Interviewer: The target is an NYN domain-containing protein from Modestobacter marinus: PCQDPSGTPLTKNWEVLVDRAGLFVDAGYLLSEGAKLILGTGKRSEIEVKVGALANSLMELVQEESDLPLLRTYWYDGCWSNRLTTEHENVREVPLVKLRLGKMTPSGQKGVDSLIFRDLTTLARERAIATAYLVAGDEDLREAVTMAQDLGVQVTLVTVIPADRLNTSEALVNEADLVVDLEASWLAPHFKLREDAKPAD

The starting nanobody, numbered sequentially along its chain, is: DVQLVESGGGVVQPGGSLRLSCVASGYPIKYMSMGWYRQAPGKEREKVAHIRNKNNIKYADSAKGRFTISRDESKNTVYLQMNSLRPEDTAAYYCRAFSYAEGTTYWGQGTLVTVSS

Structure prediction before any mutation:
């Protein structure tokens, strides 16, 4: 079969610092909104997703759009237990993927958004990435986008497309430098109803 | 599963044109990112163009303005129209497909393009 997606290393016979892209994925947003668009239900308990293929597909999209090698993909999700789920184990096995789990607290505000904020601004401040791709829709991330931009990082928002974009904050869309919409044809292969889930909303 | 068969290569004089075709089987190209790469003797394989859909097309600098990538979903085929060919375009041209469902890449066997007097 074909070569793996990563191909040849970008640094070989000489030490050259090259610009790199960072990918920051709010899994809750992506999986719920994707499933809602494709299957009519955003309930993650009712869907089955091949998260490895999905992560590789996002990484391919970023490399296609940016023409830059990826530094790393951050995969953010909430977690109620001390043990990784099968889904989390599968996604973190993908090369260049770093799993970040937010602990659910009474405040809820120290979950995924706080981790994205910290990682994005840290990488921007350290000049580790030239461009960031953010898969998210929460207005609370607008300040993280602004801060990364002020530090010289171009931010592309990657969204799940509904016709009216109601699943994604208008403020976040307006703040990003660029927007890439994930269309139904791109999303459809990734989402299926679970075998034990009866037809329901 | 996915098989890619290229055709349309050949020998052409500088300034000439060729149209490459890549017929995909086993899966609809609607659900794949399709592209063309090339490899000249002794050189590394390099991207020429890719198409994710009609609104998402990108060309390498060496191809801009001379080459056009397109697709026909009804024939499950991707094309590369190459105009104003130069000797440095001489290479084996490979079709590439990235399957969203599998998260993996497929390559064709290649078709040879020779531009010479």

Designer: Every structure and outcome here comes from computer prediction, and no binding has been measured.

Interviewer: What does S99A do?

Designer: The binder's Ser99, in CDR3, only grazes the target's Ser57. With alanine, predicted affinity is higher, and this becomes the working design. Ala99 makes no lasting contact, but the binder gains hydrogen bonds from Asn53 to the target's Glu183 and from Lys58 to its Glu64 backbone. The benefit may be indirect, through a small shift in fit.

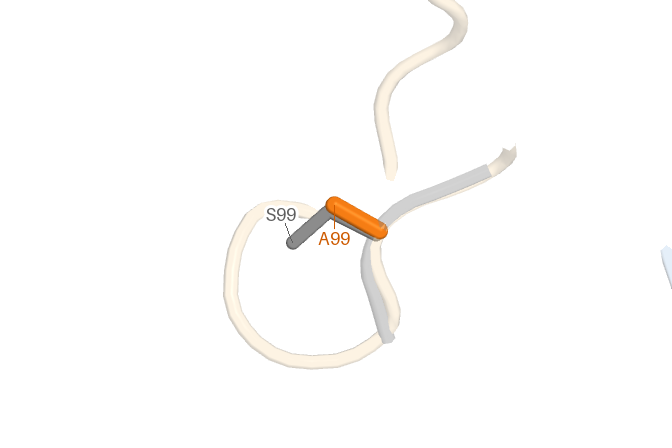
S99A, with no target residue near enough to draw; close-ups show old side chains in gray, new ones in orange and target residues in blue. Throughout, dashed lines are the polar contacts of just the one model drawn; the text goes by what most predictions agree on, which may be fewer bonds.

Interviewer: And K30Y/Y31N/A101V?

Designer: In CDR1, Lys30 rests against the target's Ser185, and Tyr31 against Ser185 and Pro189. Ala101 in CDR3 brushes the target's Lys50, Ala53 and Pro189. Predicted affinity is far lower, and no reliable binding arrangement emerges. Losing the Tyr31 ring could matter, but this variant cannot separate the three replacements.

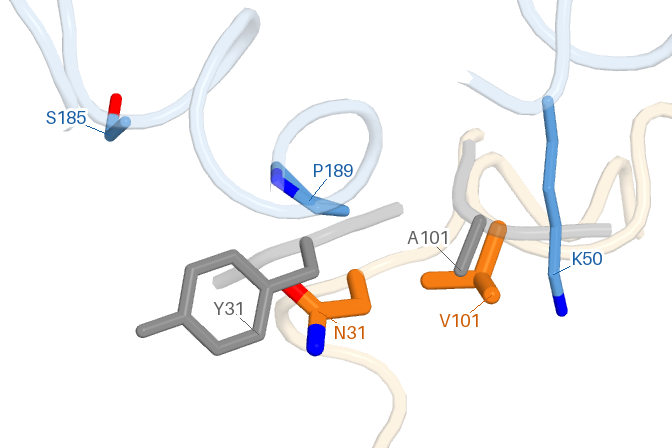
Y31N and A101V with the target's Lys50, Ser185 and Pro189.

Interviewer: What about F98Y?

Designer: Phe98 in CDR3 lies against Asn56, Ser57 and Glu60 on a target helix. Tyrosine adds only a hydroxyl, yet predicted affinity is much lower, with no dependable pose. Perhaps the ring's tip has no room for that group, or no partner to replace the water it would lose.

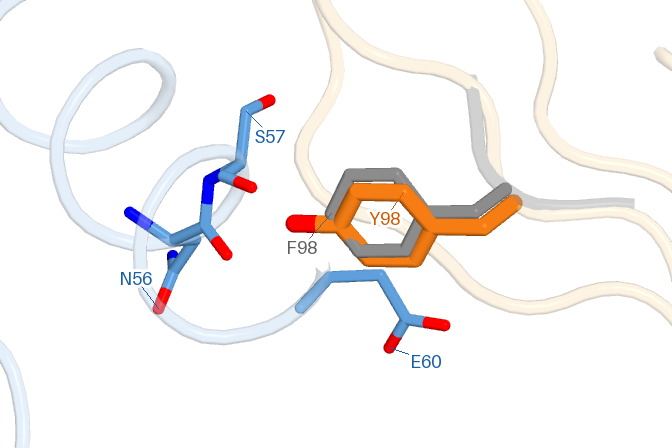
F98Y with the target's Asn56, Ser57 and Glu60.

Interviewer: How does R52Q/F98Y/Y100W fare?

Designer: Besides Phe98, it changes Arg52 in CDR2, which touches the target's Leu61 and forms salt bridges with Glu64 and Glu65. It also changes Tyr100 in CDR3, which has backbone hydrogen bonds with the target's Ser57 and His190 and leans on Trp186 and Pro189. Predicted affinity is far lower, and the binder's placement is uncertain. F98Y alone does as much, so we learn little about the other two.

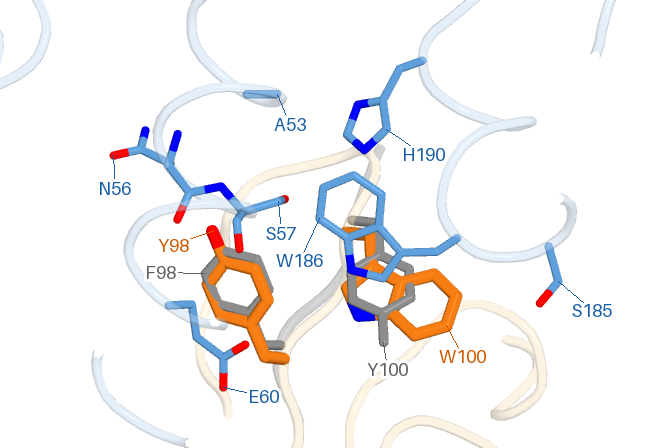
Y100W and F98Y with target residues including Ser57, Glu60, Trp186 and His190.

Interviewer: What happens with Y31M?

Designer: Tyr31 covers the target's Ser185 and Pro189, and methionine there gives much lower predicted affinity. Met31 still reaches Pro189, but both it and the binder's Lys30 lose Ser185. A flexible chain probably cannot replace a broad, flat ring on this helical surface.

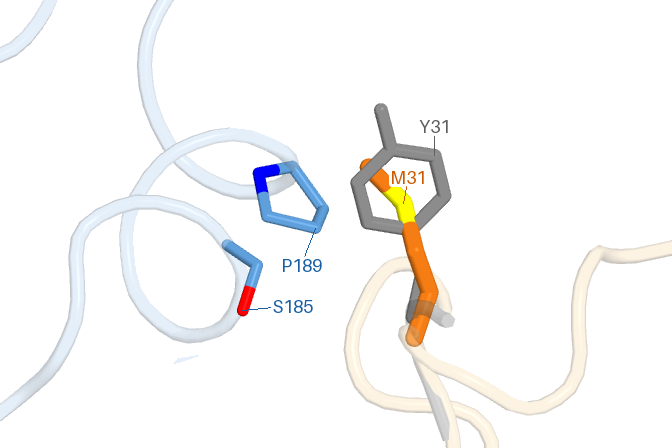
Y31M with the target's Ser185 and Pro189.

Interviewer: And G103K?

Designer: Gly103 in CDR3 skims the target's Ala53, Asn56 and Ser57. Predicted affinity comes out far lower, without a trustworthy pose. Glycine has no side chain, so it can lie close to a helix that lysine would likely run into. The loop may also need glycine's flexibility.

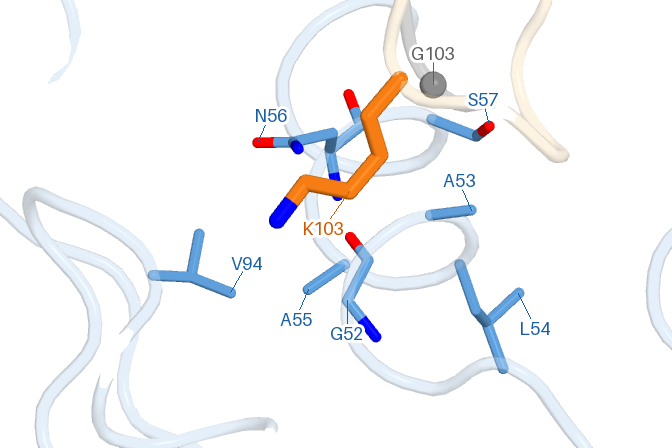
G103K, laid onto the earlier design's pose, with target residues including Ala53, Asn56 and Ser57.

Interviewer: What does R52H bring?

Designer: Arg52 contacts the target's Leu61 and pairs with Glu64 and Glu65. With histidine, predicted affinity is lower. The Leu61 contact survives, and the binder's Tyr37 gains a hydrogen bond to Glu64, but both salt bridges go. Histidine is shorter and mostly uncharged, which presumably suits this acidic patch less well.

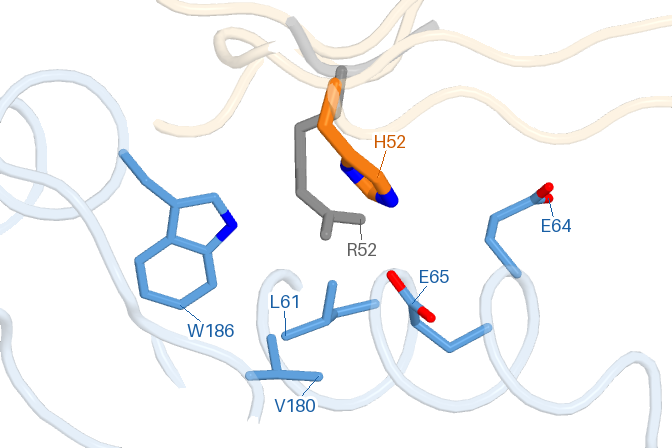
R52H with target residues including Leu61, Glu64 and Glu65.

Interviewer: How about S33H?

Designer: Ser33 in CDR1 hydrogen-bonds to the target's Glu64. The variant has far lower predicted affinity. His33 keeps that bond and even adds packing against Glu64, so the contacts don't explain the result. Crowding by the larger ring is one possibility.

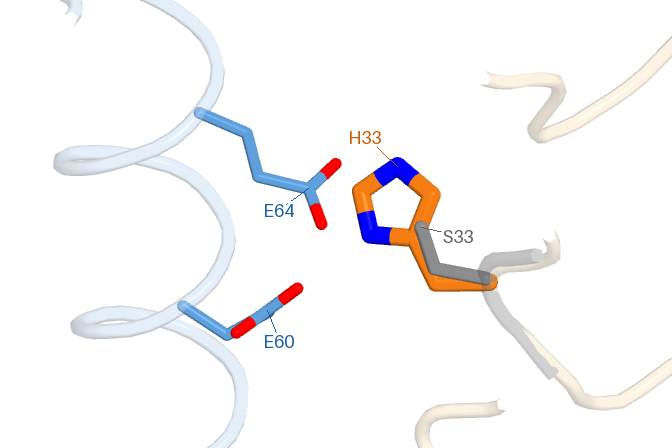
S33H with the target's Glu60 and Glu64.

Interviewer: What does Y31N do by itself?

Designer: It removes the ring lying on the target's Ser185 and Pro189, and predicted affinity is much lower. Asn31 hardly reaches Ser185 and misses Pro189, while the binder's Lys30 again loses Ser185. Together with the methionine result, this suggests the position needs a broad aromatic face.

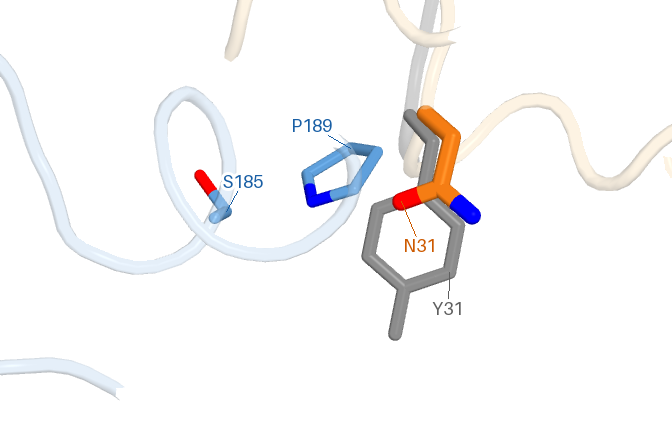
Y31N with the target's Ser185 and Pro189.

Interviewer: And N53R?

Designer: Asn53 in CDR2 hydrogen-bonds to the target's Glu183. Predicted affinity is far lower with arginine, and no convincing complex forms. Although its charge complements glutamate, arginine may simply be too long for a spot that asparagine already reaches.

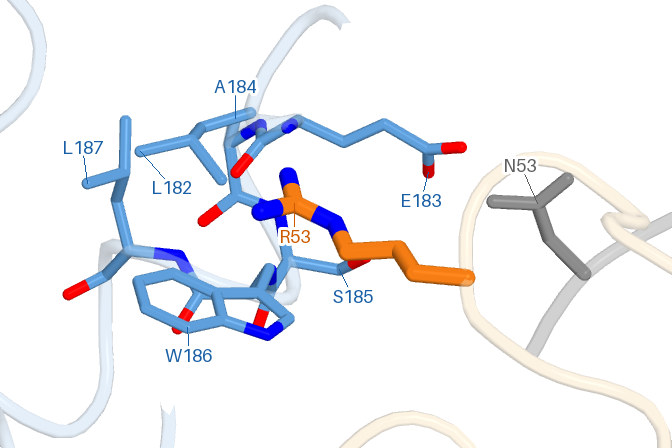
N53R, laid onto the earlier design's pose, with target residues including Glu183, Ser185 and Trp186.

Interviewer: What comes of K58H/Y100L/A101W?

Designer: Lys58 in CDR2 hydrogen-bonds to the backbone of the target's Glu64 and Glu65 and forms a salt bridge with Asp67. Tyr100 engages the target's Ser57, Trp186, Pro189 and His190, while Ala101 lightly touches Lys50, Ala53 and Pro189. The combination has much lower predicted affinity and no reliable pose. Lost charge, a lost ring or added bulk could each be responsible.

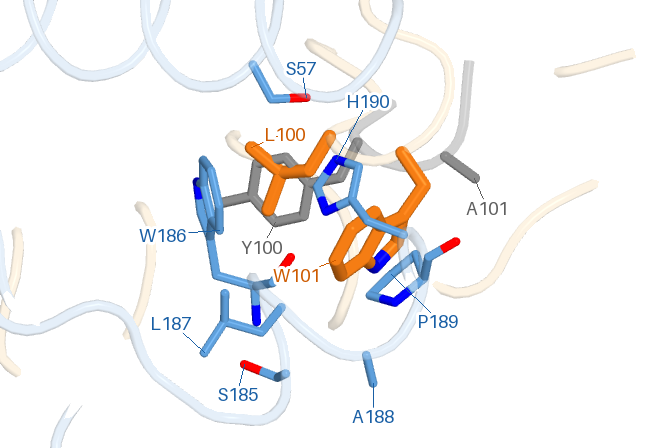
Y100L and A101W, laid onto the earlier design's pose, with target residues including Ser57, Trp186, Pro189 and His190.

Interviewer: What about K54E?

Designer: Lys54 in CDR2 has no steady contact with the target. Reversing its charge gives higher predicted affinity, so K54E joins S99A in the working design. Glu54 has no steady contact either, leaving the gain unexplained. It might act within the binder, where Arg52 and Lys58 make this loop quite positive.

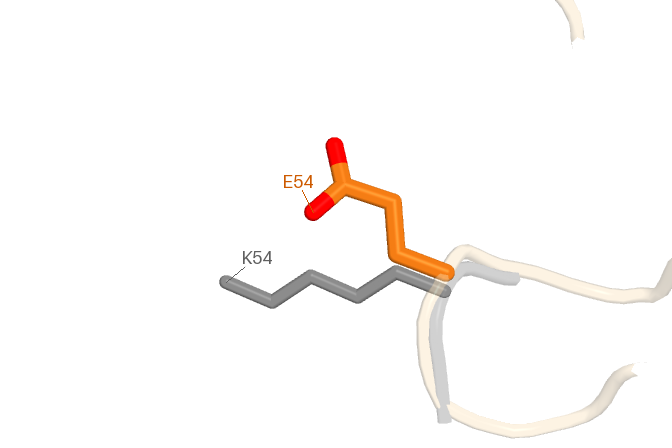
K54E, with no target residue near enough to draw.

Interviewer: And M34A/A101G/T104L?

Designer: Met34 in CDR1 and Thr104 in CDR3 make no lasting target contact, and Ala101 just brushes the target's Lys50, Ala53 and Pro189. Predicted affinity is higher, and all three replacements enter the working design. Ala34 and Leu104 still have no steady contact, Gly101 adds a faint touch on the target's His190, and Tyr100 loses its packing on Pro189. The loops may settle differently, but no single replacement can take the credit.

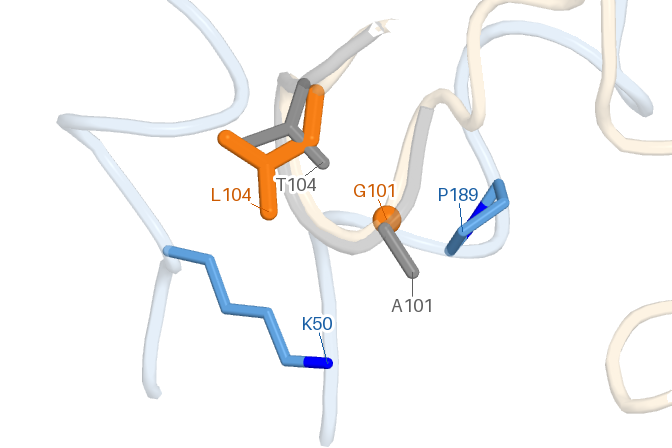
A101G and T104L with the target's Lys50 and Pro189.

Interviewer: What is the effect of F98N?

Designer: Phe98 spans the target's Asn56, Ser57 and Glu60. Asparagine leaves predicted affinity lower than the working design's and retains only the Glu60 contact. It seems too small to cover that stretch of helix, while the tyrosine result suggests little tolerance for extending the ring.

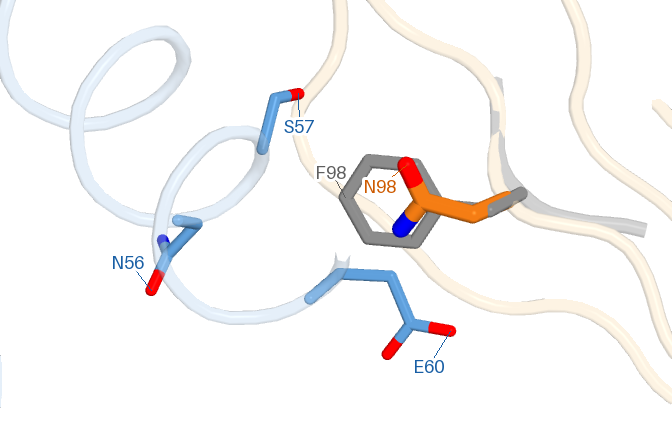
F98N with the target's Asn56, Ser57 and Glu60.

Interviewer: How does K58Y fare?

Designer: Lys58 holds the target's Asp67 and the backbone of Glu64 and Glu65. Predicted affinity is far lower, and Tyr58 finds no stable partner. The binder's framework Lys47 also loses the salt bridges it has in the working design, to Glu64 and Asp67. Arg52 trades the target's Glu183 for Glu64, to which Ser33 regains a hydrogen bond. Lysine's charged tip likely anchors this whole network.

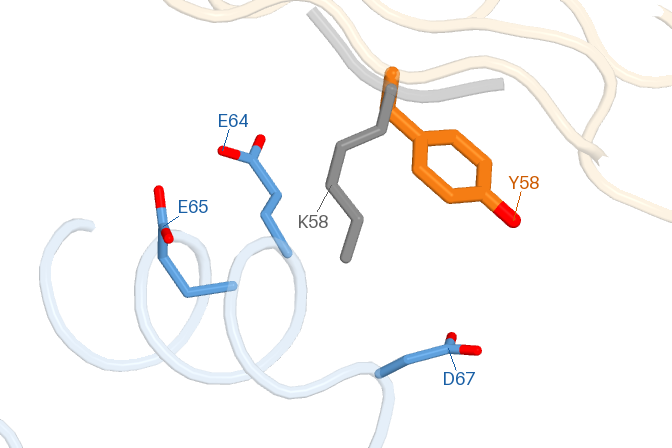
K58Y with the target's Glu64, Glu65 and Asp67.

Interviewer: And Y27Q/F98R/Y100L?

Designer: Tyr27 in CDR1 grazes the target's Pro189, Phe98 covers Asn56, Ser57 and Glu60, and Tyr100 engages Ser57, Trp186 and His190. Replacing all three gives much lower predicted affinity and no credible pose. The other results at position 98 make F98R a suspect, but nothing isolates it.

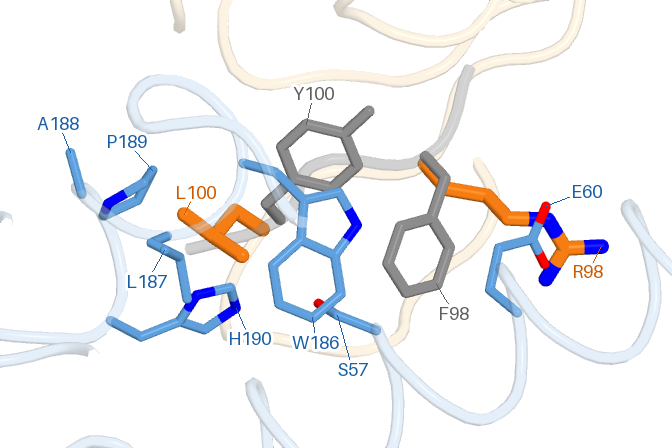
F98R and Y100L, laid onto the earlier design's pose, with target residues including Ser57, Glu60, Trp186 and His190.

Interviewer: Which design is best overall?

Designer: The one carrying M34A/K54E/S99A/A101G/T104L, with a confidently modelled interface and far higher predicted affinity than the start: DVQLVESGGGVVQPGGSLRLSCVASGYPIKYMSAGWYRQAPGKEREKVAHIRNENNIKYADSAKGRFTISRDESKNTVYLQMNSLRPEDTAAYYCRAFAYGEGLTYWGQGTLVTVSS

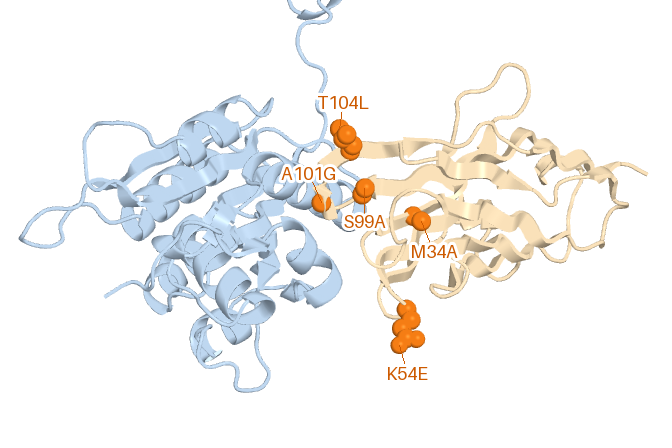
The final complex, with the target pale blue, the binder pale orange and side chains that differ from the start as orange spheres.

Interviewer: What does this target want from a binder?

Designer: The predictions favor positive side chains facing its acidic residues: the binder's Lys47 at Glu64 and Asp67, Arg52 at Glu65 and Glu183, Lys58 at Asp67, and Arg96 at Glu60. Of these, only Arg52 and Lys58 are tested by replacement. The binder's His50 also rests on Glu64, and its short, polar Asn53 suits Glu183.

They also favor rings on the target's helices: Tyr31 over Ser185 and Pro189, and Phe98 over Asn56, Ser57 and Glu60. Tyr100 sits on Trp186 with backbone hydrogen bonds to Ser57 and His190, though it is never replaced alone.

The changes to avoid are losing those charges or rings, adding a hydroxyl at binder position 98, and putting bulky residues at 33, 53 or 103. The predicted gains all come from positions with little or no target contact, with the main contact residues left in place.